The starting design is a 93-residue helical minibinder, modelled against the bleomycin resistance protein from Actinomycetota. Every structure and binding call here comes from prediction, not from measurement.

Target sequence: MFESVAPIVPVRDLDAALARYRRLGFATRAYDGPQRYGFVDRDSVSLHLTEWAGHDPLTTAASVYLYVTDADAVHASWRSEVEGRLGDPQDTPWGLREFAYVDPDGTLHRVGSPLT

Starting design: SVYEELKKYLENADLDDFEIFYEAIRMLVIAFRENPDLTDEDAKRLAKLLAERAGVPEAKDKLAEAFIAVKRGDDSDTIFEMLLEVLEDFLNR

Predicted structure:
Amino acid sequence: MFESVAPIVPVRDLDAALARYRRLGFATRAYDGPQRYGFVDRDSVSLHLTEWAGHDPLTTAASVYLYVTDADAVHASWRSEVEGRLGDPQDTPWGLREFAYVDPDGTLHRVGSPLT
Amino acid sequence: SVYEELKKYLENADLDDFEIFYEAIRMLVIAFRENPDLTDEDAKRLAKLLAERAGVPEAKDKLAEAFIAVKRGDDSDTIFEMLLEVLEDFLNR
Repeated sequence: MFESVAPIVPVRDLDAALARYRRLGFATRAYDGPQRYGFVDRDSVSLHLTEWAGHDPLTTAASVYLYVTDADAVHASWRSEVEGRLGDPQDTPWGLREFAYVDPDGTLHRVGSPLT
Repeated sequence: SVYEELKKYLENADLDDFEIFYEAIRMLVIAFRENPDLTDEDAKRLAKLLAERAGVPEAKDKLAEAFIAVKRGDDSDTIFEMLLEVLEDFLNR
């Protein structure tokens, strides 16, 4: 039985990335060891961050889908805090109300909640 | 040719979906880095096709500029800022 997953997202600058996630309402913590690695948690969602100086936002395929209870509420809370590009929520043919956020590291966050 | 394969891809992709649009941009960036035979005119044609099919024809010149900058080996952060403007145009359609 699988229990959980924590995607490991590459970032160019760990401290900047942790600060960005904190502004979006995540609890953040840097690893207490020598590696430039971080932990980002909100509710049942966990992401890990790995700092990689060669990370290229032009070609990264890093993406996550965040299932949330209310995409409009998340969007409203993020609108004034993001340092990237935030799209407006839209209804999708696959039954979700969804918006997209691309951060300065090029990571795509799709955020969706049930239409009804 | 690489140009014809990219054109065919863009003609058949569901570019109204943001994730597919962003993926298409990534594919073109990689293609222009890896294929020196693609020309500046190829970049302009593919950028126009991508922008028009994605419903953001106003982004064609910025996309072309970004792809030509990729071919030229310009700074990746500078190019990414150009692309972020294009992504914003799409997201605000």

Helices 2 and 5 of the binder lie across the target's strands and neighbouring loops. On helix 2, F18, E19 and Y22 cover a patch made of target A100, V102, L108 and R110, while R26, I30 and R33 follow the target loop from D56 to A61. On helix 5, S76, I79, F80 and L83 gather around target L58, and L84, L87, E88 and L91 continue toward target R85, G87 and V102.

## Round 1: L84→Q

The L84→Q variant is predicted to be a worse binder than the starting design. Binder L84 rests against target R85, whereas glutamine only grazes R85, V102 and D103. A polar amide is probably a poorer partner than leucine for the hydrocarbon stem of that arginine. The starting sequence remains the working design.

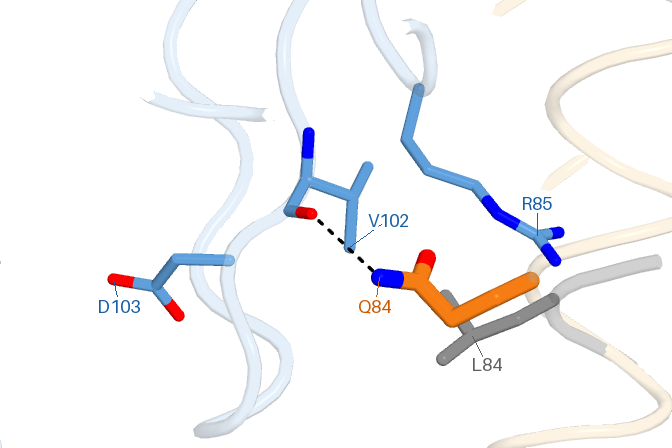
L84→Q beside target R85, V102 and D103, with the old side chain in gray, the new one in orange and target residues in blue. These views use one predicted model apiece and draw its polar contacts as dashes; the text follows the consensus of the predictions, so the two can differ.

## Round 2: S76→V

Once S76→V is in the sequence, predicted affinity is higher. Serine at this helix 5 position touches target L58, and valine reaches P57 as well. Elsewhere, binder V29 gains contact with target T59, and binder E81 forms a salt bridge with target R85. A nonpolar side chain plausibly suits this proline and leucine surface better than a small hydroxyl does. V76 enters the working design.

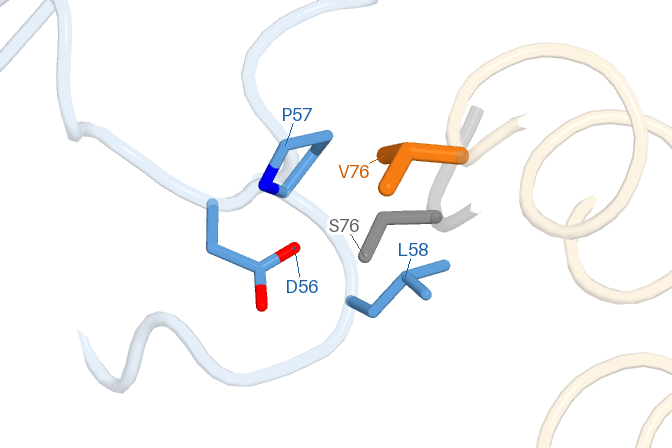
S76→V beside target D56, P57 and L58.

## Round 3: F80→R

There is reason to expect that F80→R makes binding much weaker. Binder F80 spans target P57, L58, P104 and G106. Arginine keeps only the prolines and brings its positive charge close to target R12. Binder V76 also loses target P57, although binder N92 gains a hydrogen bond to the backbone of target D88. Charge repulsion and poorer nonpolar packing are the likely costs, and F80 stays.

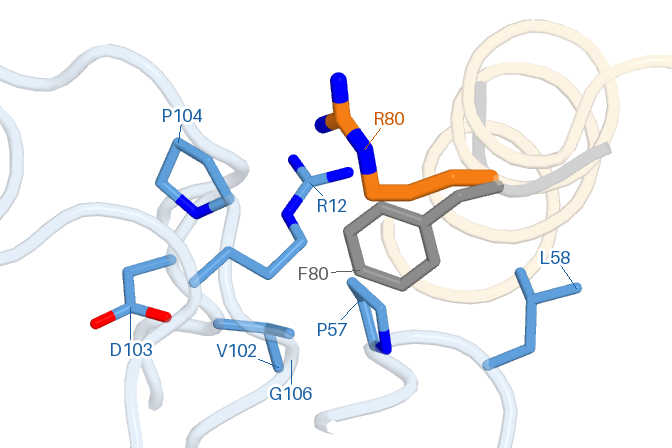
F80→R among target R12, P57, L58, P104 and G106.

## Round 4: V76→A

The computed effect of V76→A on binding, judged against the working design, is a reduction. Alanine still meets target L58 but no longer reaches P57, and binder V29 loses target T59. Like the original serine, alanine may be too small to cover much of this loop. Valine is retained.

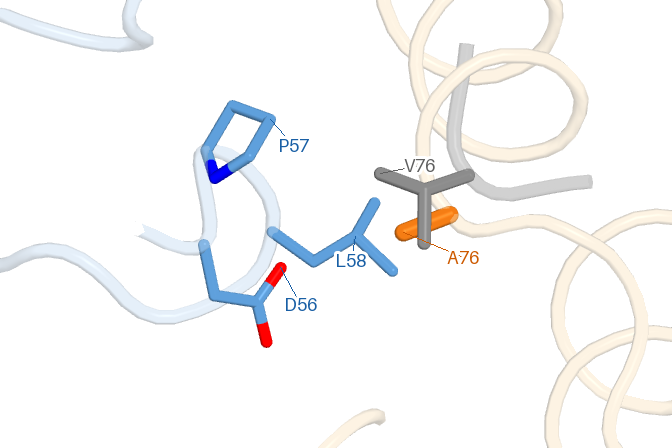
V76→A next to target D56, P57 and L58.

## Round 5: F80→R + M82→L

For F80→R + M82→L, the binding prediction is strongly unfavorable. Binder R80 again sits near the like charge of target R12, this time keeping P57 and L58 while giving up P104 and G106. Binder V76 loses target P57. Position 82, also on helix 5, has no consistent contact with the target as either residue. F80→R alone has a similarly large cost, so it probably accounts for this result. Neither change is kept.

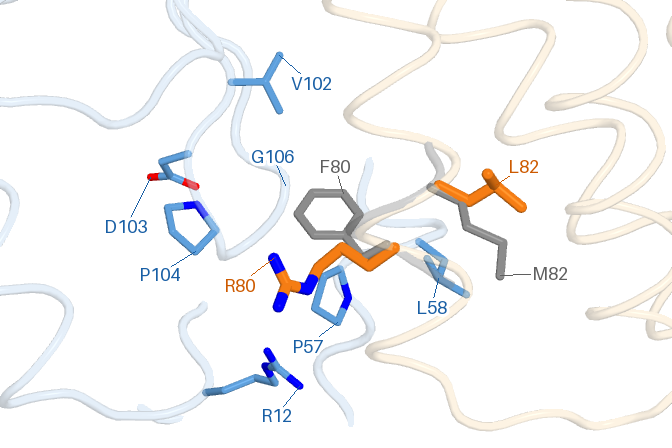
F80→R + M82→L, with target R12, P57, L58, P104 and G106.

## Round 6: L84→V

The L84→V variant is modelled as a worse binder than the working design. Binder L84 now lies against both target R85 and V102, but the shorter valine only brushes R85. Taken with the glutamine result, this suggests that the site needs both nonpolar character and leucine's reach. L84 stays.

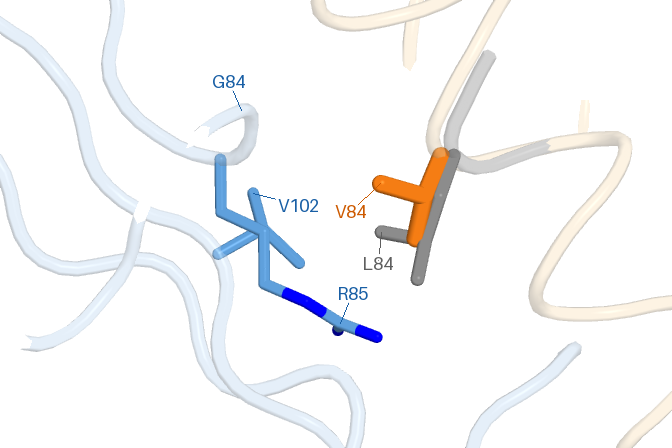
L84→V near target G84, R85 and V102.

## Round 7: L83→V

With L83→V in the sequence, predicted affinity is essentially unchanged. In the working design, binder L83 makes only glancing contact with target L58, and valine does the same, which may be why the swap is tolerated. Binder V29 loses its contacts with target L58 and T59 at no evident cost. The working design keeps leucine.

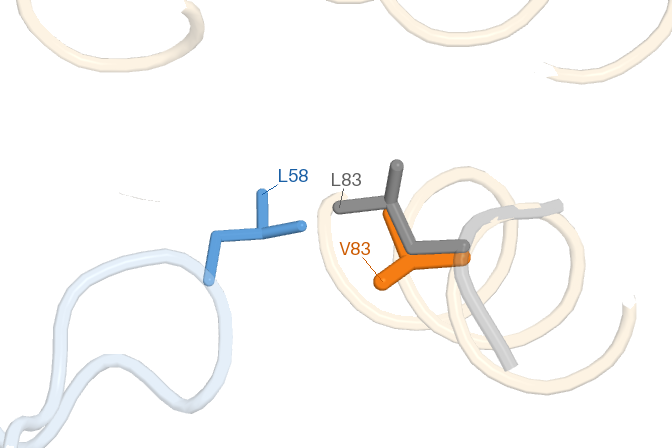
L83→V beside target L58.

## Round 8: R26→T + V29→F

R26→T + V29→F is expected to make binding much weaker. On helix 2, R26 runs along target T59, T60 and A61 and hydrogen-bonds to the T60 backbone. Threonine reaches only T59. Phenylalanine at binder position 29 keeps target L58 but loses T59, and the salt bridge from binder E81 to target R85 also goes. Losing the long arginine's hold on the loop is a plausible cause, but its share cannot be separated from that of the added ring. Both changes are dropped.

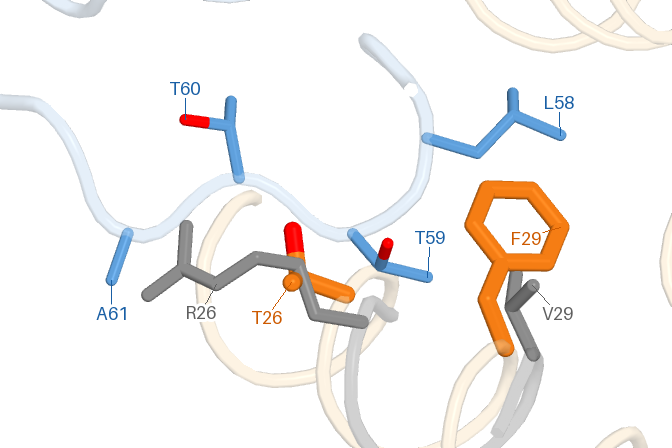
R26→T + V29→F along target L58, T59, T60 and A61.

## Round 9: V29→I

Against the working design, the modelled effect of V29→I is a reduction in binding. Isoleucine touches target L58 and T59 just as valine does, so the contacts do not explain the difference. There may be little room for extra bulk where helix 2 meets the loop. V29 stays.

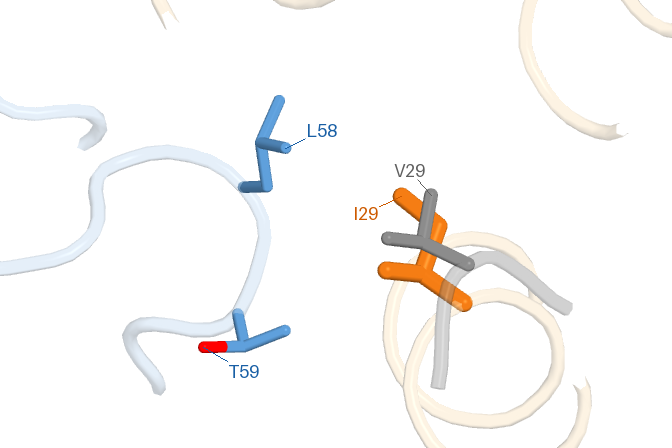
V29→I next to target L58 and T59.

## Round 10: V76→F

The computed call on V76→F is strongly unfavorable for binding. The ring keeps target P57 and L58 and extends to R12, while binder V29 loses L58. Reaching more of the target does not ensure a better fit: a large, rigid side chain here may disturb how the two helices share the loop. Valine is retained.

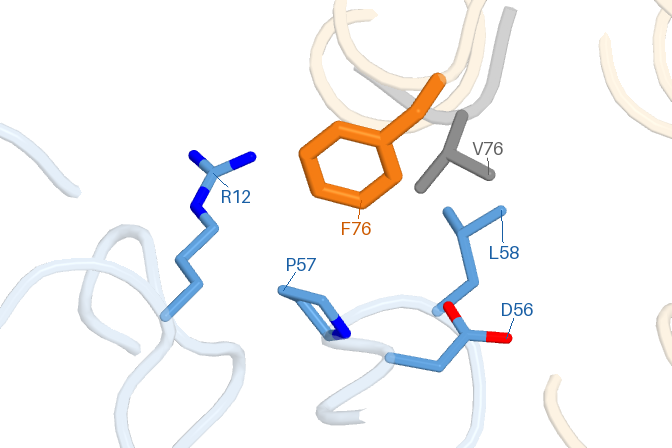
V76→F with target R12, D56, P57 and L58.

## Round 11: E85→D + L91→M

The E85→D + L91→M variant is predicted to bind better than the working design. On helix 5, E85 hardly reaches target R85, whereas D85 forms a salt bridge with it. Binder L91 rests only on target G87 at this stage. M91 spreads across target R85, G87, A100 and V102, and its backbone hydrogen-bonds to target Q90. Binder N92 also gains a hydrogen bond to the backbone of target D88.

Flexible methionine may follow the strand surface better than branched leucine, and aspartate may place its charge more usefully. Neither change is tested alone, so the gain belongs to the pair, and both are carried forward.

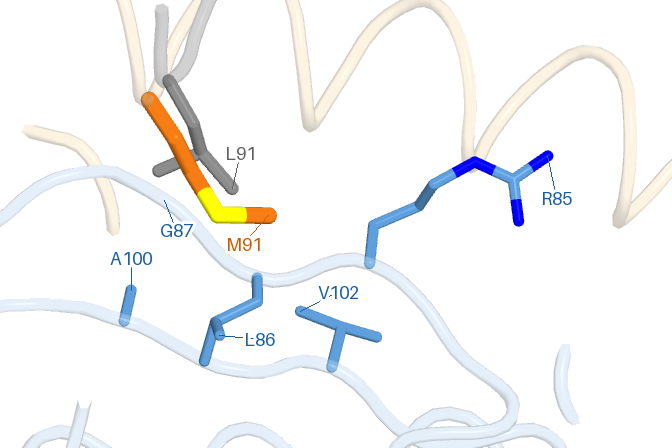
L91→M among target R85, L86, G87, A100 and V102.

## Round 12: V29→K

Once V29→K is in the sequence, expected affinity is far lower. Binder V29 sits against target L58 and T59, but the lysine variant cannot be placed on the target with confidence, so there are no new contacts to read. A long, charged side chain is plausibly hard to accommodate at a site where even isoleucine fares worse. The change is dropped.

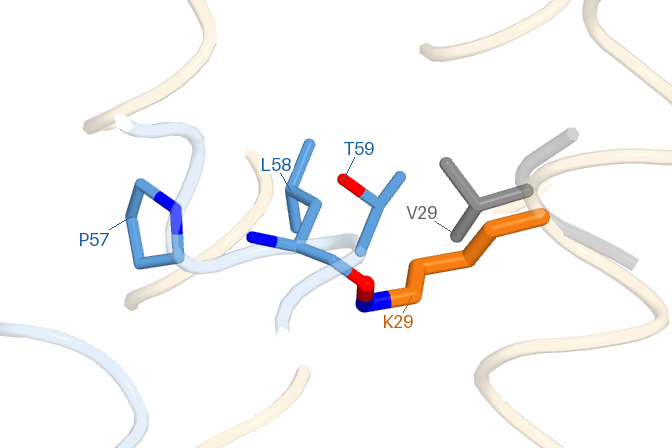
V29→K with target P57, L58 and T59.

## Round 13: E23→A

There is reason to expect that E23→A makes binding stronger. Neither glutamate nor alanine at this helix 2 position keeps up any contact with the target, so direct contacts offer no explanation. Alanine's preference for helices or the removal of a negative charge could help indirectly, though both ideas are conjecture. A23 joins the working design.

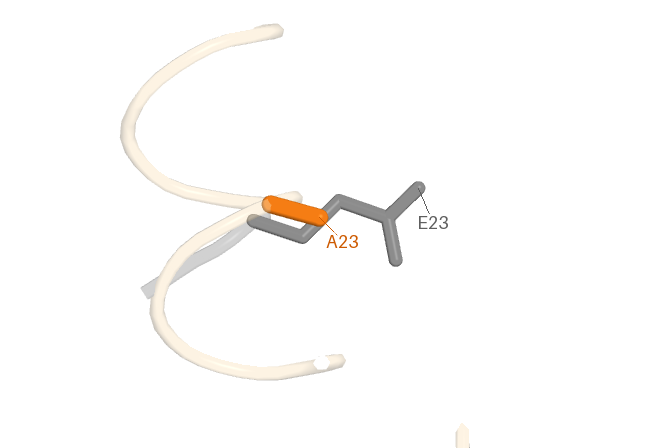
E23→A on the binder, with no target residue near enough to be drawn.

## Round 14: L87→D

The predicted effect of L87→D is a large reduction in binding. On helix 5, L87 lies against target V102, while aspartate finds no lasting partner. Helix 2 contacts shift too: F18 and Y22 gain target V102, E19 gains target L108, and R26 loses target A61. Those gains apparently cannot offset placing a short, charged side chain by a hydrophobic patch. L87 stays.

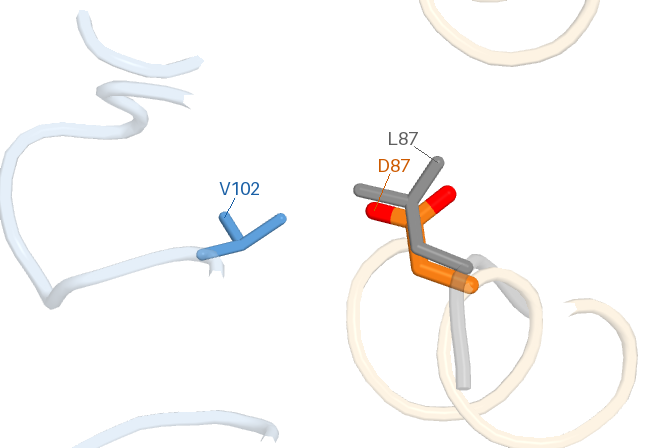
L87→D beside target V102.

## Round 15: E88→L + M91→R

The binding prediction for E88→L + M91→R is strongly unfavorable. Leucine at binder position 88 still touches target R85 but cannot form glutamate's salt bridge. Binder R91 keeps target A100 and the backbone hydrogen bond to Q90, and adds a salt bridge with target E98. However, it gives up methionine's contacts with target R85, G87, Y101 and V102. Binder L87 loses target V102, while binder F80 gains target D103. The lost charge pair, the lost packing or both could be responsible, and neither change is kept.

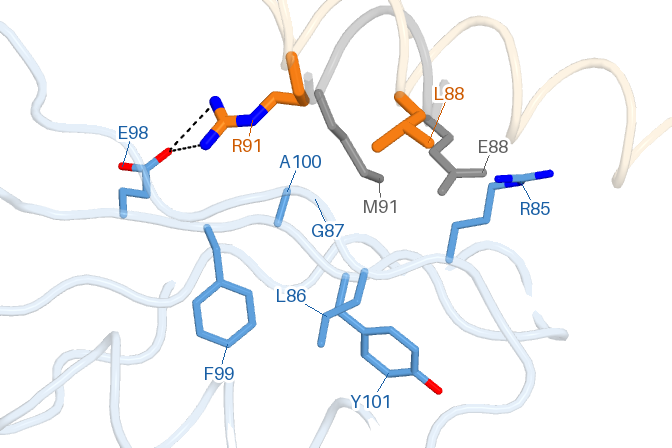
E88→L + M91→R near target R85, G87, E98, A100 and Y101.

## Round 16: F80→M

The F80→M variant is modelled as about as good a binder as the working design. Methionine holds target P57 and L58 but lets go of P104 and G106. Target V102 gains contact with binder Y22 and loses it with binder M91. Set beside the arginine results, this suggests that a sizeable, uncharged side chain matters more here than an aromatic ring. The working design keeps F80.

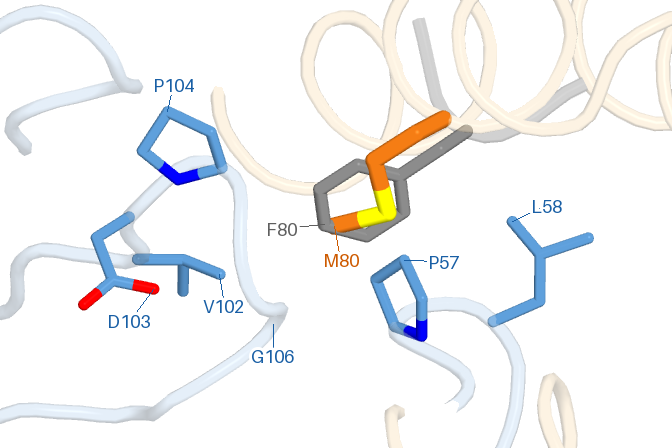
F80→M among target P57, L58, P104 and G106.

## Round 17: V76→K

With V76→K in the sequence, computed affinity is about the same. Lysine touches target L58 but not P57, so the P57 contact cannot be the whole reason valine outperforms serine and alanine. Lysine's flexible hydrocarbon stem may supply enough nonpolar surface without the crowding of a ring. V76 stays.

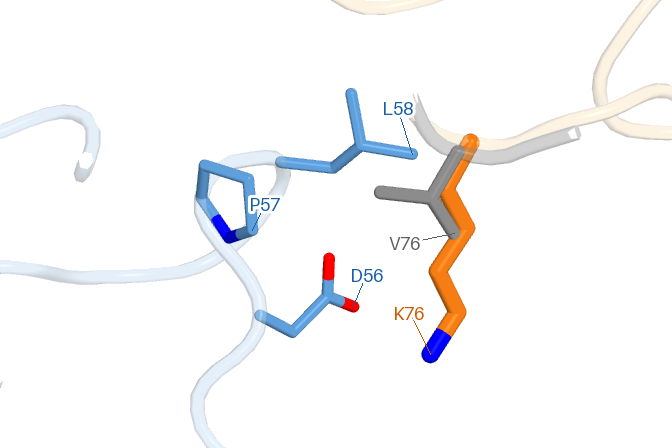
V76→K beside target D56, P57 and L58.

## The final design

The best design overall carries E23→A + S76→V + E85→D + L91→M and is predicted to bind far better than the start, with a confidently modelled interface.

Final sequence: SVYEELKKYLENADLDDFEIFYAAIRMLVIAFRENPDLTDEDAKRLAKLLAERAGVPEAKDKLAEAFIAVKRGDDVDTIFEMLLDVLEDFMNR

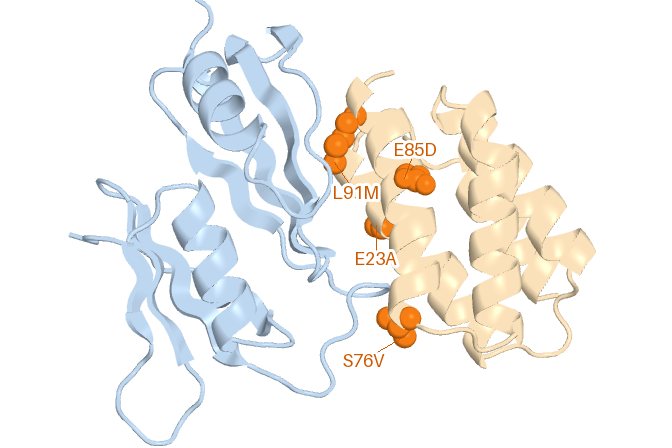
The whole final complex, with the target in pale blue, the binder in pale orange and side chains that differ from the start as orange spheres.

## What this target wants

Around the target's P57, L58 and T59, the predictions favor nonpolar side chains of carefully matched size. Binder position 29 does best with valine among the residues tried, and position 80 accepts phenylalanine or methionine. Position 76 takes valine or lysine, while the peripheral position 83 tolerates leucine or valine. Binder R26, which hydrogen-bonds to this loop's backbone, looks worth keeping, though it is never changed alone.

Around target R85 and V102, the predictions favor leucine at binder positions 84 and 87, with M91 and D85 supported as a pair. Acidic binder residues E81, D85 and E88 meet the charge of target R85. Off the contact surface, alanine is preferred to glutamate at binder position 23. The modelled interface also includes the binder's aromatic F18 and Y22 on target L108, and salt bridges from binder E19, R33 and D77 to target R110, D56 and R12 respectively, although their importance is untested.

The predictions disfavor lysine or extra bulk at binder position 29, arginine at 80 beside target R12, and aspartate at 87. They also weigh against very small residues or phenylalanine at 76, glutamine or valine at 84, and the combination of leucine at 88 with arginine at 91.